The target is the beta-lactamase-inhibitor-like PepSY-like domain-containing protein.

Target sequence: MKKIILSAAFLAFAGMTAVNASEVKSPVAITVKQDSTTKTPVELKDLPEAVKTTLQSEPVKAWTPTAASLVTNADKTQYYEIEVKKDAETAAIKIGVDGKIIQ

Starting nanobody, numbered sequentially along its chain: QVQLQESGGGLVQAGGSLRLSCAASRSDYIILQTNWYRQPPGMQRELVATITSSGSTNYADSVKGRFTISRDRARNTVYLQMNSLKPEDTGVYYCNAFVKLRGQRGLGYYWGQGTQVTVSS

The two are predicted to dock like this:
Amino acid sequence: MKKIILSAAFLAFAGMTAVNASEVKSPVAITVKQDSTTKTPVELKDLPEAVKTTLQSEPVKAWTPTAASLVTNADKTQYYEIEVKKDAETAAIKIGVDGKIIQ
Amino acid sequence: QVQLQESGGGLVQAGGSLRLSCAASRSDYIILQTNWYRQPPGMQRELVATITSSGSTNYADSVKGRFTISRDRARNTVYLQMNSLKPEDTGVYYCNAFVKLRGQRGLGYYWGQGTQVTVSS
């Protein structure tokens, strides 16, 4: 048994002077934040060994890391986003804390 | 969304040949490295062949000399030519490719849906 309470409620507060009998209950507007993902810069030398191993392995080793960030999702799961370059091309690759490349 | 599509599977008698193909669903995806895996009935998925971005190839011992992986860059397609097929080659064959999205920063692995290969005696 699973119920989903979808409350797309919004509340407009009317600035009312001396109103006490008008109690049509306006629902409170709830603004749900769409994204609470954070990114924190990380030095390349401080990356986990599993991530460093992946960066030194095919197929990623053809790309040169230039920057890294630790990404923390809203559900607190984490991964590393590694900026890389090869010749004139730049890219970003997501690597889990366990060194697995994720999509 | 990147989708890889395998094709070329089917039923073949032992000693026969099949050619599998793996292609990206869109032309703005560049396939850089491709692995072919297979999953025999009731067994774990195993690596069969790899072609790297530079064109180097590697094969599982069980298929060396019988299978050849190759790439057509113009068609953005990777092939697995399977010759001298044996019943033990039966399984679902998956391509797994490292892909760069043209004009985007994304770089990573993608999987196909699999194609069945059945080798009868």

All structures here are computed, and every effect on binding is a prediction drawn from them rather than a measurement.

## Positions 31 and 33

The first candidate carries threonine in place of Ile31 and glutamate in place of Gln33, both in the binder's CDR1. Ile31 has no consistent target contact, while Gln33 rests against target Pro59. The expectation is that the pair weakens binding, so the starting nanobody remains the working design. No reliable pose emerges. A carboxylate near target Glu58 could be repelled, but the two effects cannot be separated.

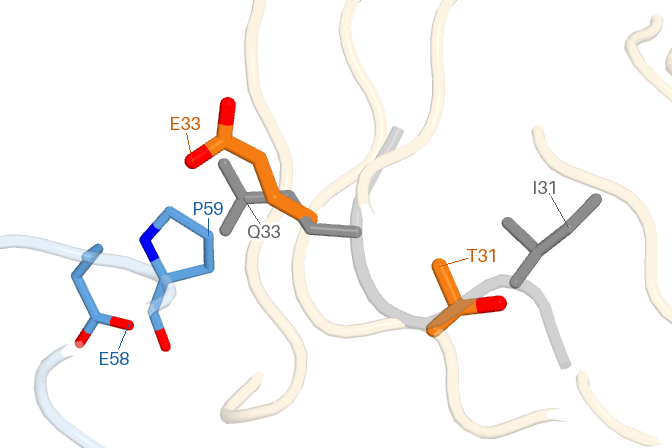
Glutamate in place of Gln33 and threonine in place of Ile31 near target Glu58 and Pro59, with old side chains gray, new ones orange and target residues blue. These views use one predicted model apiece and draw its polar contacts as dashes; the text counts only contacts that most of the models share.

## Position 98

Alanine in place of Phe98 removes a CDR3 ring that lies against target Pro59 and Ile93. The substitution is predicted to be highly unfavorable for binding and is discarded. The candidate cannot be placed with confidence, probably because a methyl group covers too little of this nonpolar surface.

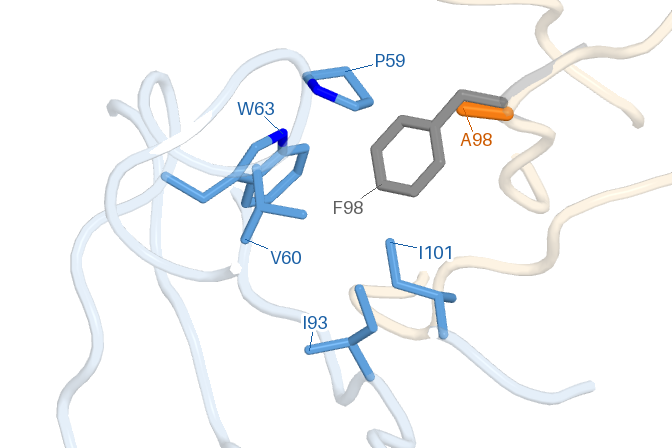
Alanine in place of Phe98, overlaid on the earlier pose, near target Pro59, Val60, Trp63 and Ile93.

## Positions 56 and 109

This candidate combines isoleucine in place of Ser56, a CDR2 residue without lasting target contact, and glutamate in place of Tyr109, which meets target Pro59 and Ile101 from CDR3. With this pair, modelled binding gets much worse, and neither is kept. No dependable complex forms. Exchanging an aromatic ring for a charge beside nonpolar target residues is the likelier cause, although this candidate does not isolate it.

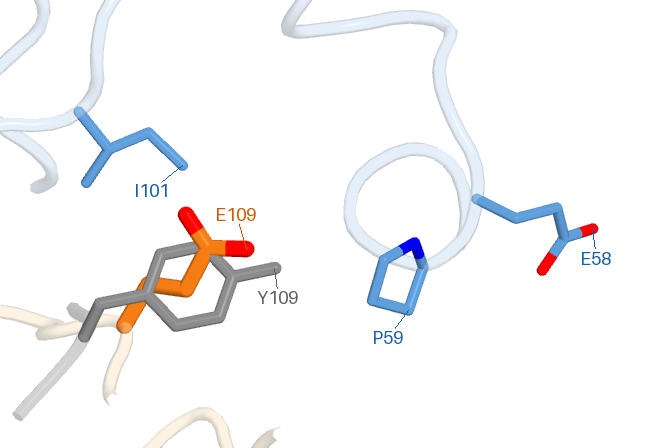
Glutamate in place of Tyr109 beside target Glu58, Pro59 and Ile101.

## Positions 106 and 107

CDR3 receives leucine in place of Gly106 and arginine in place of Leu107. Gly106 grazes target Ala92, whereas Leu107 sits against target Trp63 and Ala91 and shares a backbone hydrogen bond with Ala92. The pair is expected to weaken binding greatly and is dropped. The resulting pose is uncertain. Arginine's charge may suit the nonpolar site poorly, but either substitution could contribute.

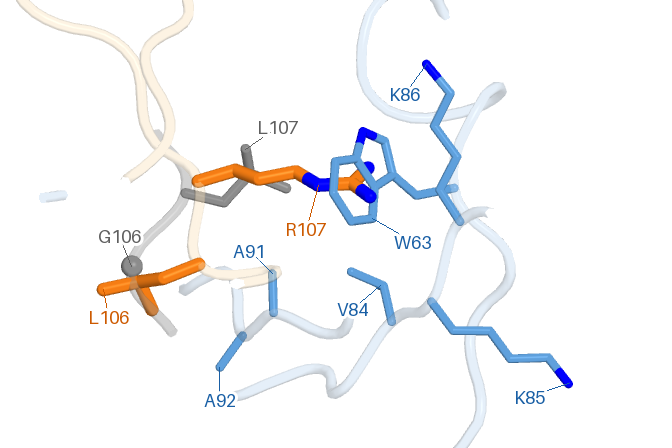
Leucine in place of Gly106 and arginine in place of Leu107, overlaid on the earlier pose, near target Trp63, Lys86, Ala91 and Ala92.

## Position 107

Tyrosine in place of Leu107 alters only the binder residue that lies on target Trp63 and Ala91 and bonds to the Ala92 backbone. It is computed to be strongly unfavorable for binding, and leucine stays. No convincing pose is found, which suggests that a rigid ring with a polar tip does not fit where the smaller aliphatic chain does.

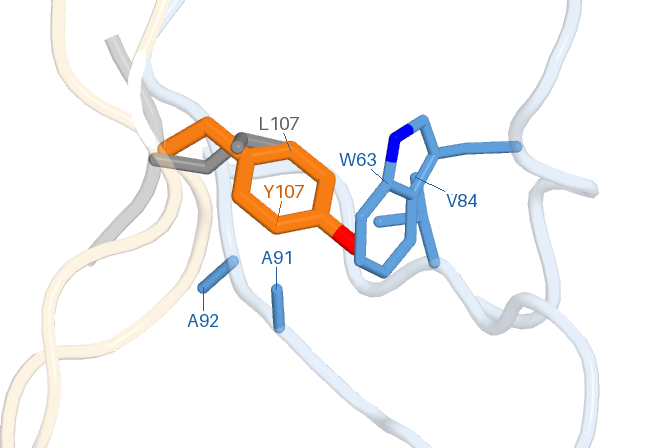
Tyrosine in place of Leu107, overlaid on the earlier pose, among target Trp63, Val84, Ala91 and Ala92.

## Position 98 revisited

Tyrosine in place of Phe98 adds a hydroxyl to the binder ring that contacts target Pro59 and Ile93. Here predicted binding stays about where it was, and phenylalanine is retained.

In a shifted pose, Tyr98 lies against target Pro59 and Trp63 and hydrogen-bonds to the Pro59 backbone. Binder Leu32 and Ser53 reach target Glu89, binder Gln33 trades target Pro59 for a hydrogen bond to Lys86, and binder Lys100 leaves target Trp63 and Ala91. The gains and losses appear to cancel.

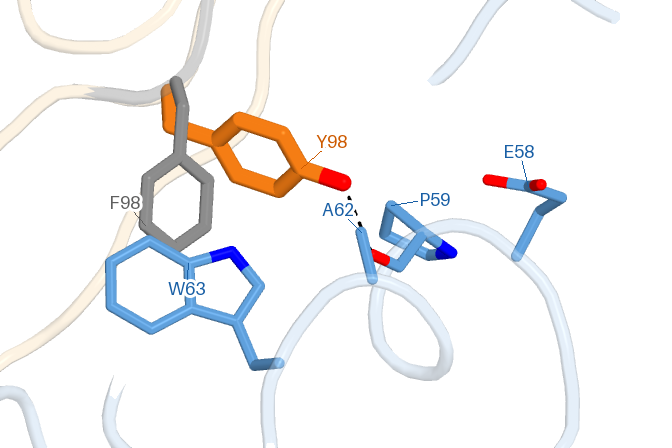
Tyrosine in place of Phe98 near target Glu58, Pro59, Ala62 and Trp63, with the old binder overlaid on the new pose.

## Position 32

Threonine in place of Leu32 shortens a CDR1 side chain that just brushes target Trp63. The prediction is that this leaves binding essentially unchanged, and it is not adopted. The binder moves, and Thr32 lightly touches target Pro59. Both contacts seem too marginal to matter much.

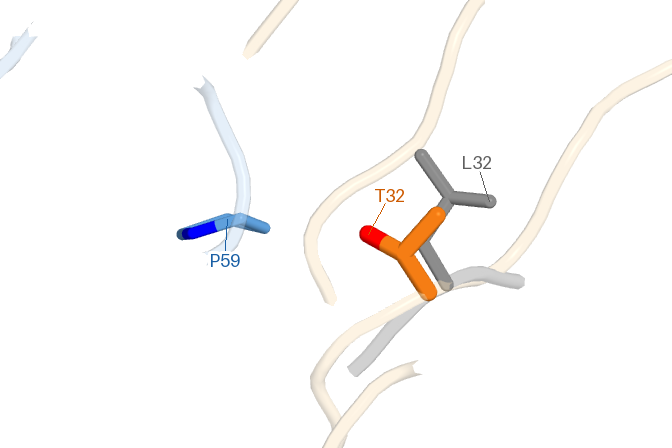
Threonine in place of Leu32 near target Pro59, with the old binder overlaid on the new pose.

## Position 108

Threonine in place of Gly108 adds a side chain where CDR3 makes only glancing contact with target Ile101. The substitution is predicted to be highly favorable for binding, and this candidate becomes the working design.

Thr108 only skims target Ile101, Ile102 and Gln103, while binder Phe98, Lys100 and Tyr109 lose contact with target Ile93, Ala91 and Pro59, respectively. These contacts do not explain the gain. One possibility is that a β-branched residue restricts the loop more than glycine does, reducing the cost of ordering it on the target.

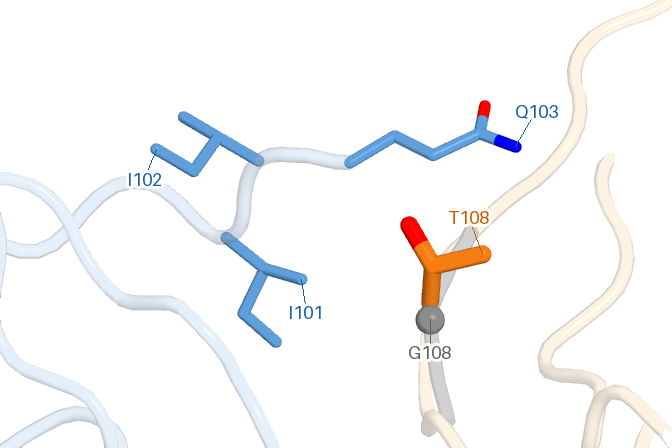
Threonine in place of Gly108 alongside target Ile101, Ile102 and Gln103.

## Position 109

Aspartate in place of Tyr109 removes a binder ring that now rests on target Ile101. In this case, computed binding gets far worse, and tyrosine is kept. The candidate has no trustworthy pose. A short carboxylate presumably cannot cover the isoleucine, and it may also be repelled by target Glu58.

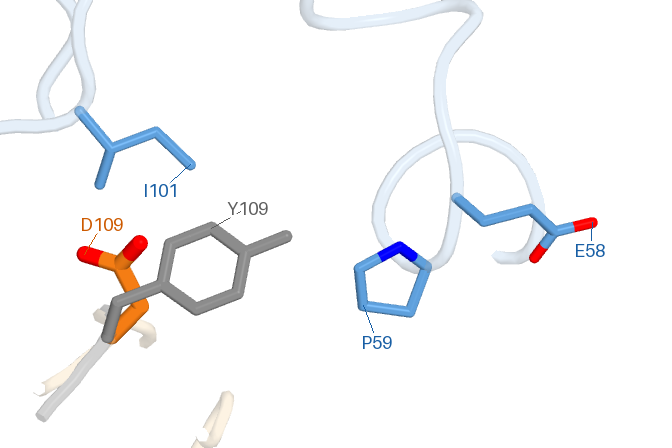
Aspartate in place of Tyr109 near target Glu58, Pro59 and Ile101.

## Position 107 revisited

Tryptophan in place of Leu107 enlarges a binder residue that now contacts target Trp63, Ala91 and Ile93 and pairs with the Ala92 backbone. This is expected to weaken binding severely and is rejected. As with tyrosine here, no reliable pose results. Since tryptophan is largely nonpolar, size and shape seem to matter as well as hydrophobicity.

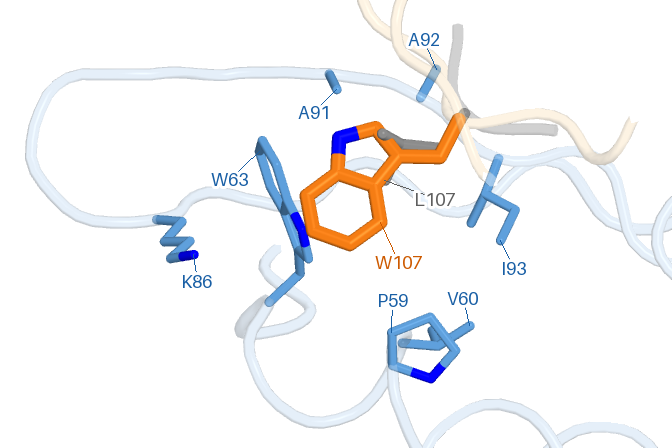
Tryptophan in place of Leu107, overlaid on the earlier pose, among target Trp63, Ala91, Ala92 and Ile93.

## Positions 104 and 106

This candidate has threonine in place of Gln104 and leucine in place of Gly106, both in CDR3. Gln104 has no persistent target contact, and Gly106 scarcely reaches target Ala92. The pair is modelled as favorable for binding, and both substitutions join Thr108 in the working design.

Leu106 lies against target Ala92 and Lys94, while Thr104 still finds no steady partner. Binder Lys100 leaves target Trp63 and gains a hydrogen bond to the backbone of target Thr90. Leucine plausibly helps by covering the alanine and the aliphatic stem of the target lysine, though its contribution is not isolated.

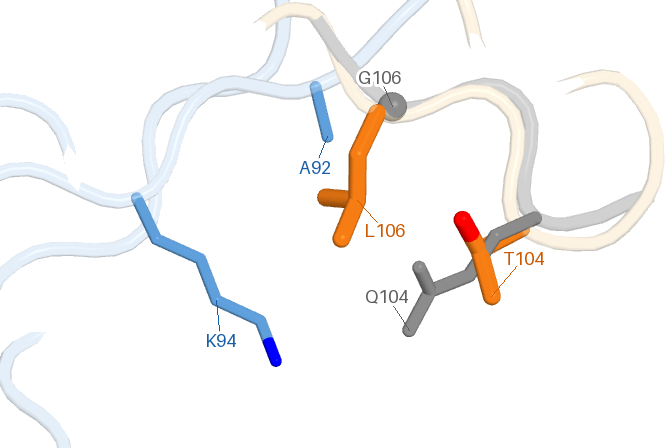
Leucine in place of Gly106 and threonine in place of Gln104, with target Ala92 and Lys94.

## Positions 109 and 110

The binder takes asparagine in place of Tyr109, which contacts target Ile101, and phenylalanine in place of Tyr110, which brushes target Gln103. For this pair, predicted binding gets worse, and the working design stands.

Asn109 still meets Ile101, and Phe110 sits more closely against Gln103. Binder Arg105 gains a salt bridge to target Glu83 and contact with Ala91, but both it and binder Lys100 lose their hydrogen bonds to target Thr90. That loss, or the smaller side chain at 109, may outweigh the gains.

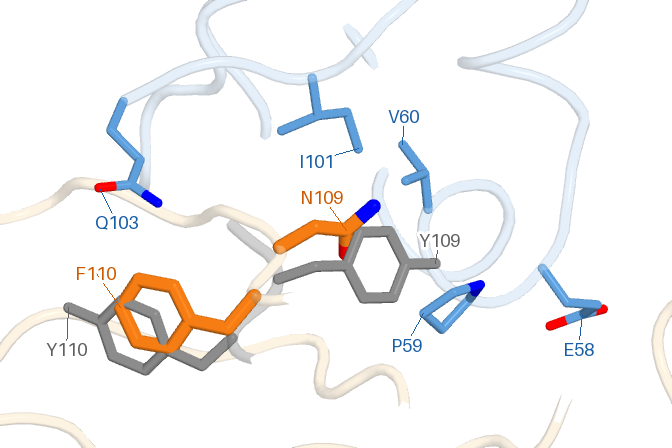
Asparagine in place of Tyr109 and phenylalanine in place of Tyr110 near target Pro59, Ile101 and Gln103.

## Position 52

Aspartate in place of Thr52 puts a charge at a CDR2 position with no stable target contact. The expectation is that it weakens binding greatly, so it is set aside. Asp52 also lacks a steady partner, but the pose shifts and binder Arg105 loses its hydrogen bond to the backbone of target Thr90. The effect appears indirect, and the contacts hardly account for its size.

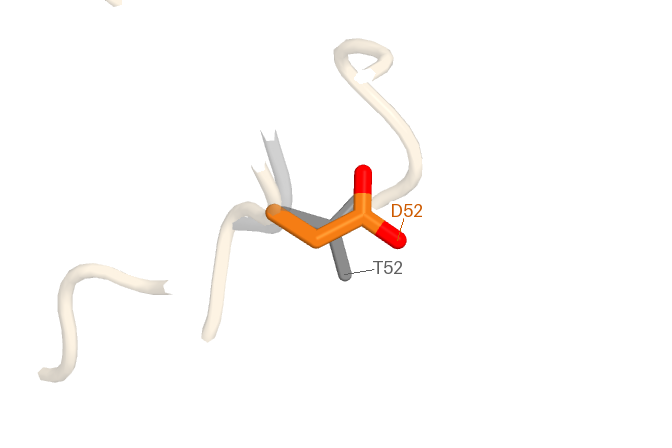
Aspartate in place of Thr52, with the old binder overlaid on the new pose and no target residue near enough to draw.

## Positions 105 and 106

The substitutions are isoleucine in place of Arg105 and aspartate in place of Leu106. Binder Arg105 hydrogen-bonds to the side chain and backbone of target Thr90 and pairs with the Ala92 backbone, while binder Leu106 covers target Ala92 and Lys94. The combination is computed to be very unfavorable for binding and is not kept.

Ile105 preserves the backbone pairing and lies on target Ala91 and Ala92, but forms no bonds to Thr90, and Asp106 only grazes Ala92. Binder Phe98 also leaves target Val60, and binder Lys100 loses its bond to Thr90. Backbone pairing evidently does not suffice without the surrounding side-chain contacts.

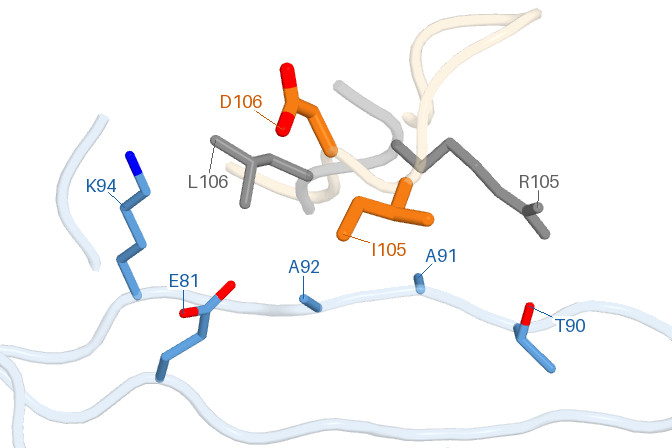
Isoleucine in place of Arg105 and aspartate in place of Leu106 along target Thr90, Ala91, Ala92 and Lys94.

## Positions 33 and 110

Tyrosine in place of Gln33 accompanies serine in place of Tyr110. In the working design, Gln33 rests on target Pro59 and Tyr110 just reaches target Gln103. With these substitutions, modelled binding gets much worse, and both are discarded.

The binder shifts, with Tyr33 against target Ala62 and Lys86 and Ser110 still skimming Gln103. Binder Lys100 loses its bond to target Thr90, and binder Leu106 lifts off target Ala92. The larger residue at 33 may displace CDR3, although losing the ring at 110 could also matter.

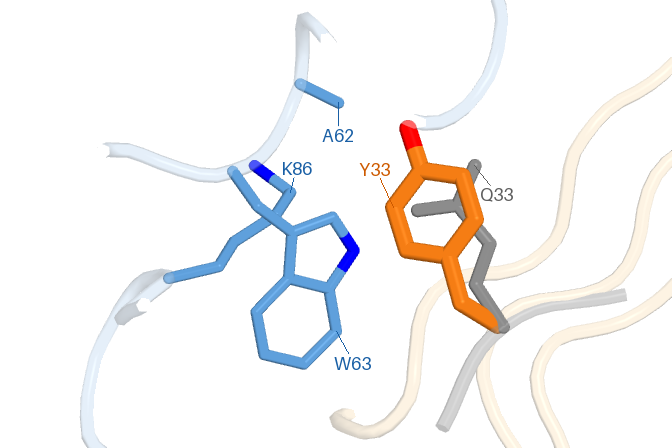
Tyrosine in place of Gln33 near target Ala62, Trp63 and Lys86, with the old binder overlaid on the new pose.

## Positions 106 and 108

The binder receives isoleucine in place of Leu106, which covers target Ala92 and Lys94, and serine in place of Thr108, which skims target Ile101 through Gln103. The pair is predicted to weaken binding sharply and is not carried forward.

In the altered pose, Ile106 retains only Lys94 and Ser108 brushes only Gln103. Binder Arg105 gains a salt bridge to target Glu83, but it and binder Lys100 lose their bonds to the target's Thr90 backbone, and binder Gln33 leaves target Pro59. Side-chain branching seems to matter at one or both positions.

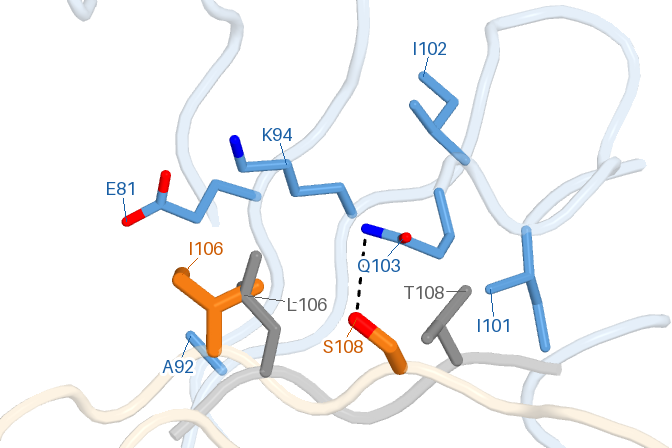
Isoleucine in place of Leu106 and serine in place of Thr108 near target Ala92, Lys94, Ile101 and Gln103.

## Position 100

Leucine in place of Lys100 removes a CDR3 side chain that lies against target Glu89, forms a salt bridge with it and hydrogen-bonds to the Thr90 backbone. The substitution is modelled as roughly neutral for binding, and lysine remains. Leu100 only lightly touches target Glu89 and Ala91. Binder Arg105 gives up its bond to the Thr90 side chain and takes over the salt bridge, which may compensate.

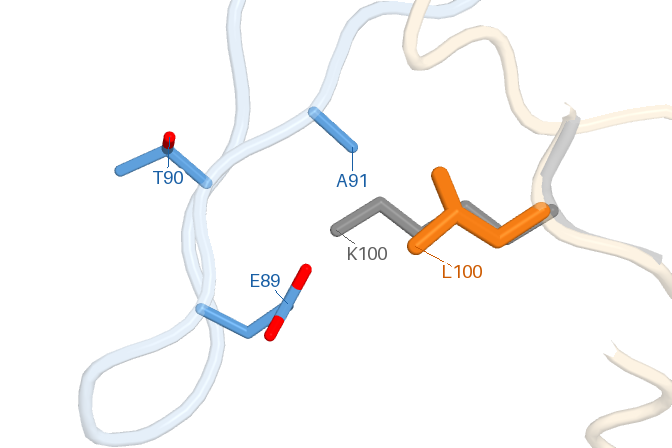
Leucine in place of Lys100 beside target Glu89, Thr90 and Ala91.

## Position 56

Isoleucine in place of Ser56 now appears alone, at a CDR2 position lacking steady target contact. Predicted binding stays about where it was, and serine is retained. Ile56 likewise finds no regular partner. This supports the inference that glutamate at 109 caused the loss when the two were combined, although the working design has since changed.

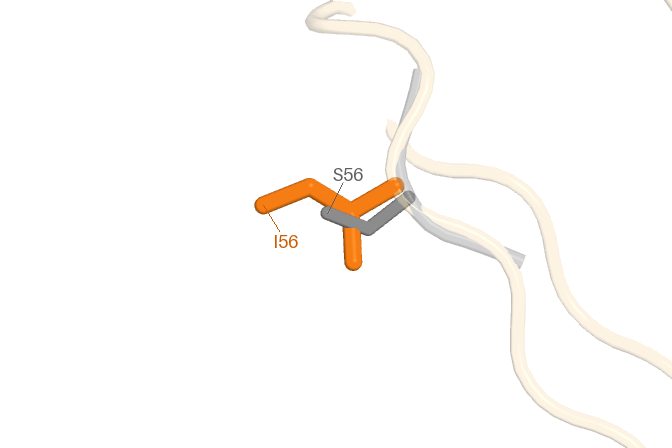
Isoleucine in place of Ser56, with no target residue near enough to draw.

## The resulting design

The best design overall has threonine in place of Gln104, leucine in place of Gly106 and threonine in place of Gly108. Its interface is modelled with confidence, and it is predicted to bind far better than the starting nanobody.

Final sequence: QVQLQESGGGLVQAGGSLRLSCAASRSDYIILQTNWYRQPPGMQRELVATITSSGSTNYADSVKGRFTISRDRARNTVYLQMNSLKPEDTGVYYCNAFVKLRGTRLLTYYWGQGTQVTVSS

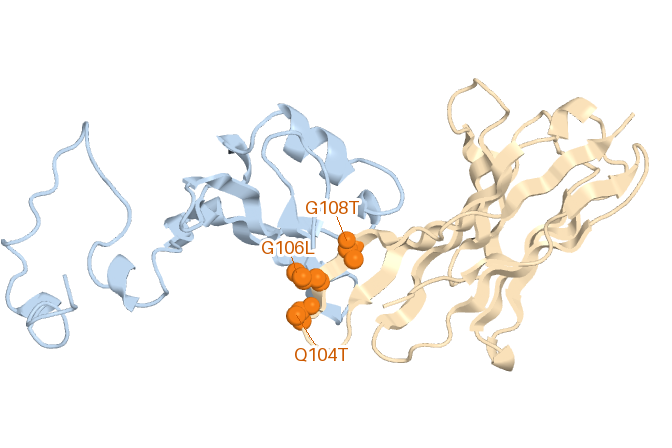
The whole final complex, with the target pale blue, the binder pale orange and side chains that differ from the start as orange spheres.

The predictions favor a binder whose CDR3 runs along the target strand from Glu89 to Lys94, with the backbones of binder Arg105 and Leu107 bonded to target Ala92. Leucine suits position 107, against target Trp63, Ala91 and Ile93, and threonine is much preferred to glycine at 108. Arginine at 105, bonding to target Thr90, and leucine at 106, covering target Ala92 and Lys94, also appear useful, though that evidence comes from paired substitutions. Aromatic rings are favored at 98, against target Pro59, and at 109, against target Ile101.

Binder positions 32, 56 and 100 tolerate the substitutions examined. The predictions argue against alanine at 98, large rings at 107 and acidic residues at 52 or 109. Less directly, they also discourage introducing a charge at 106 or 107, or putting glutamate or tyrosine in place of Gln33.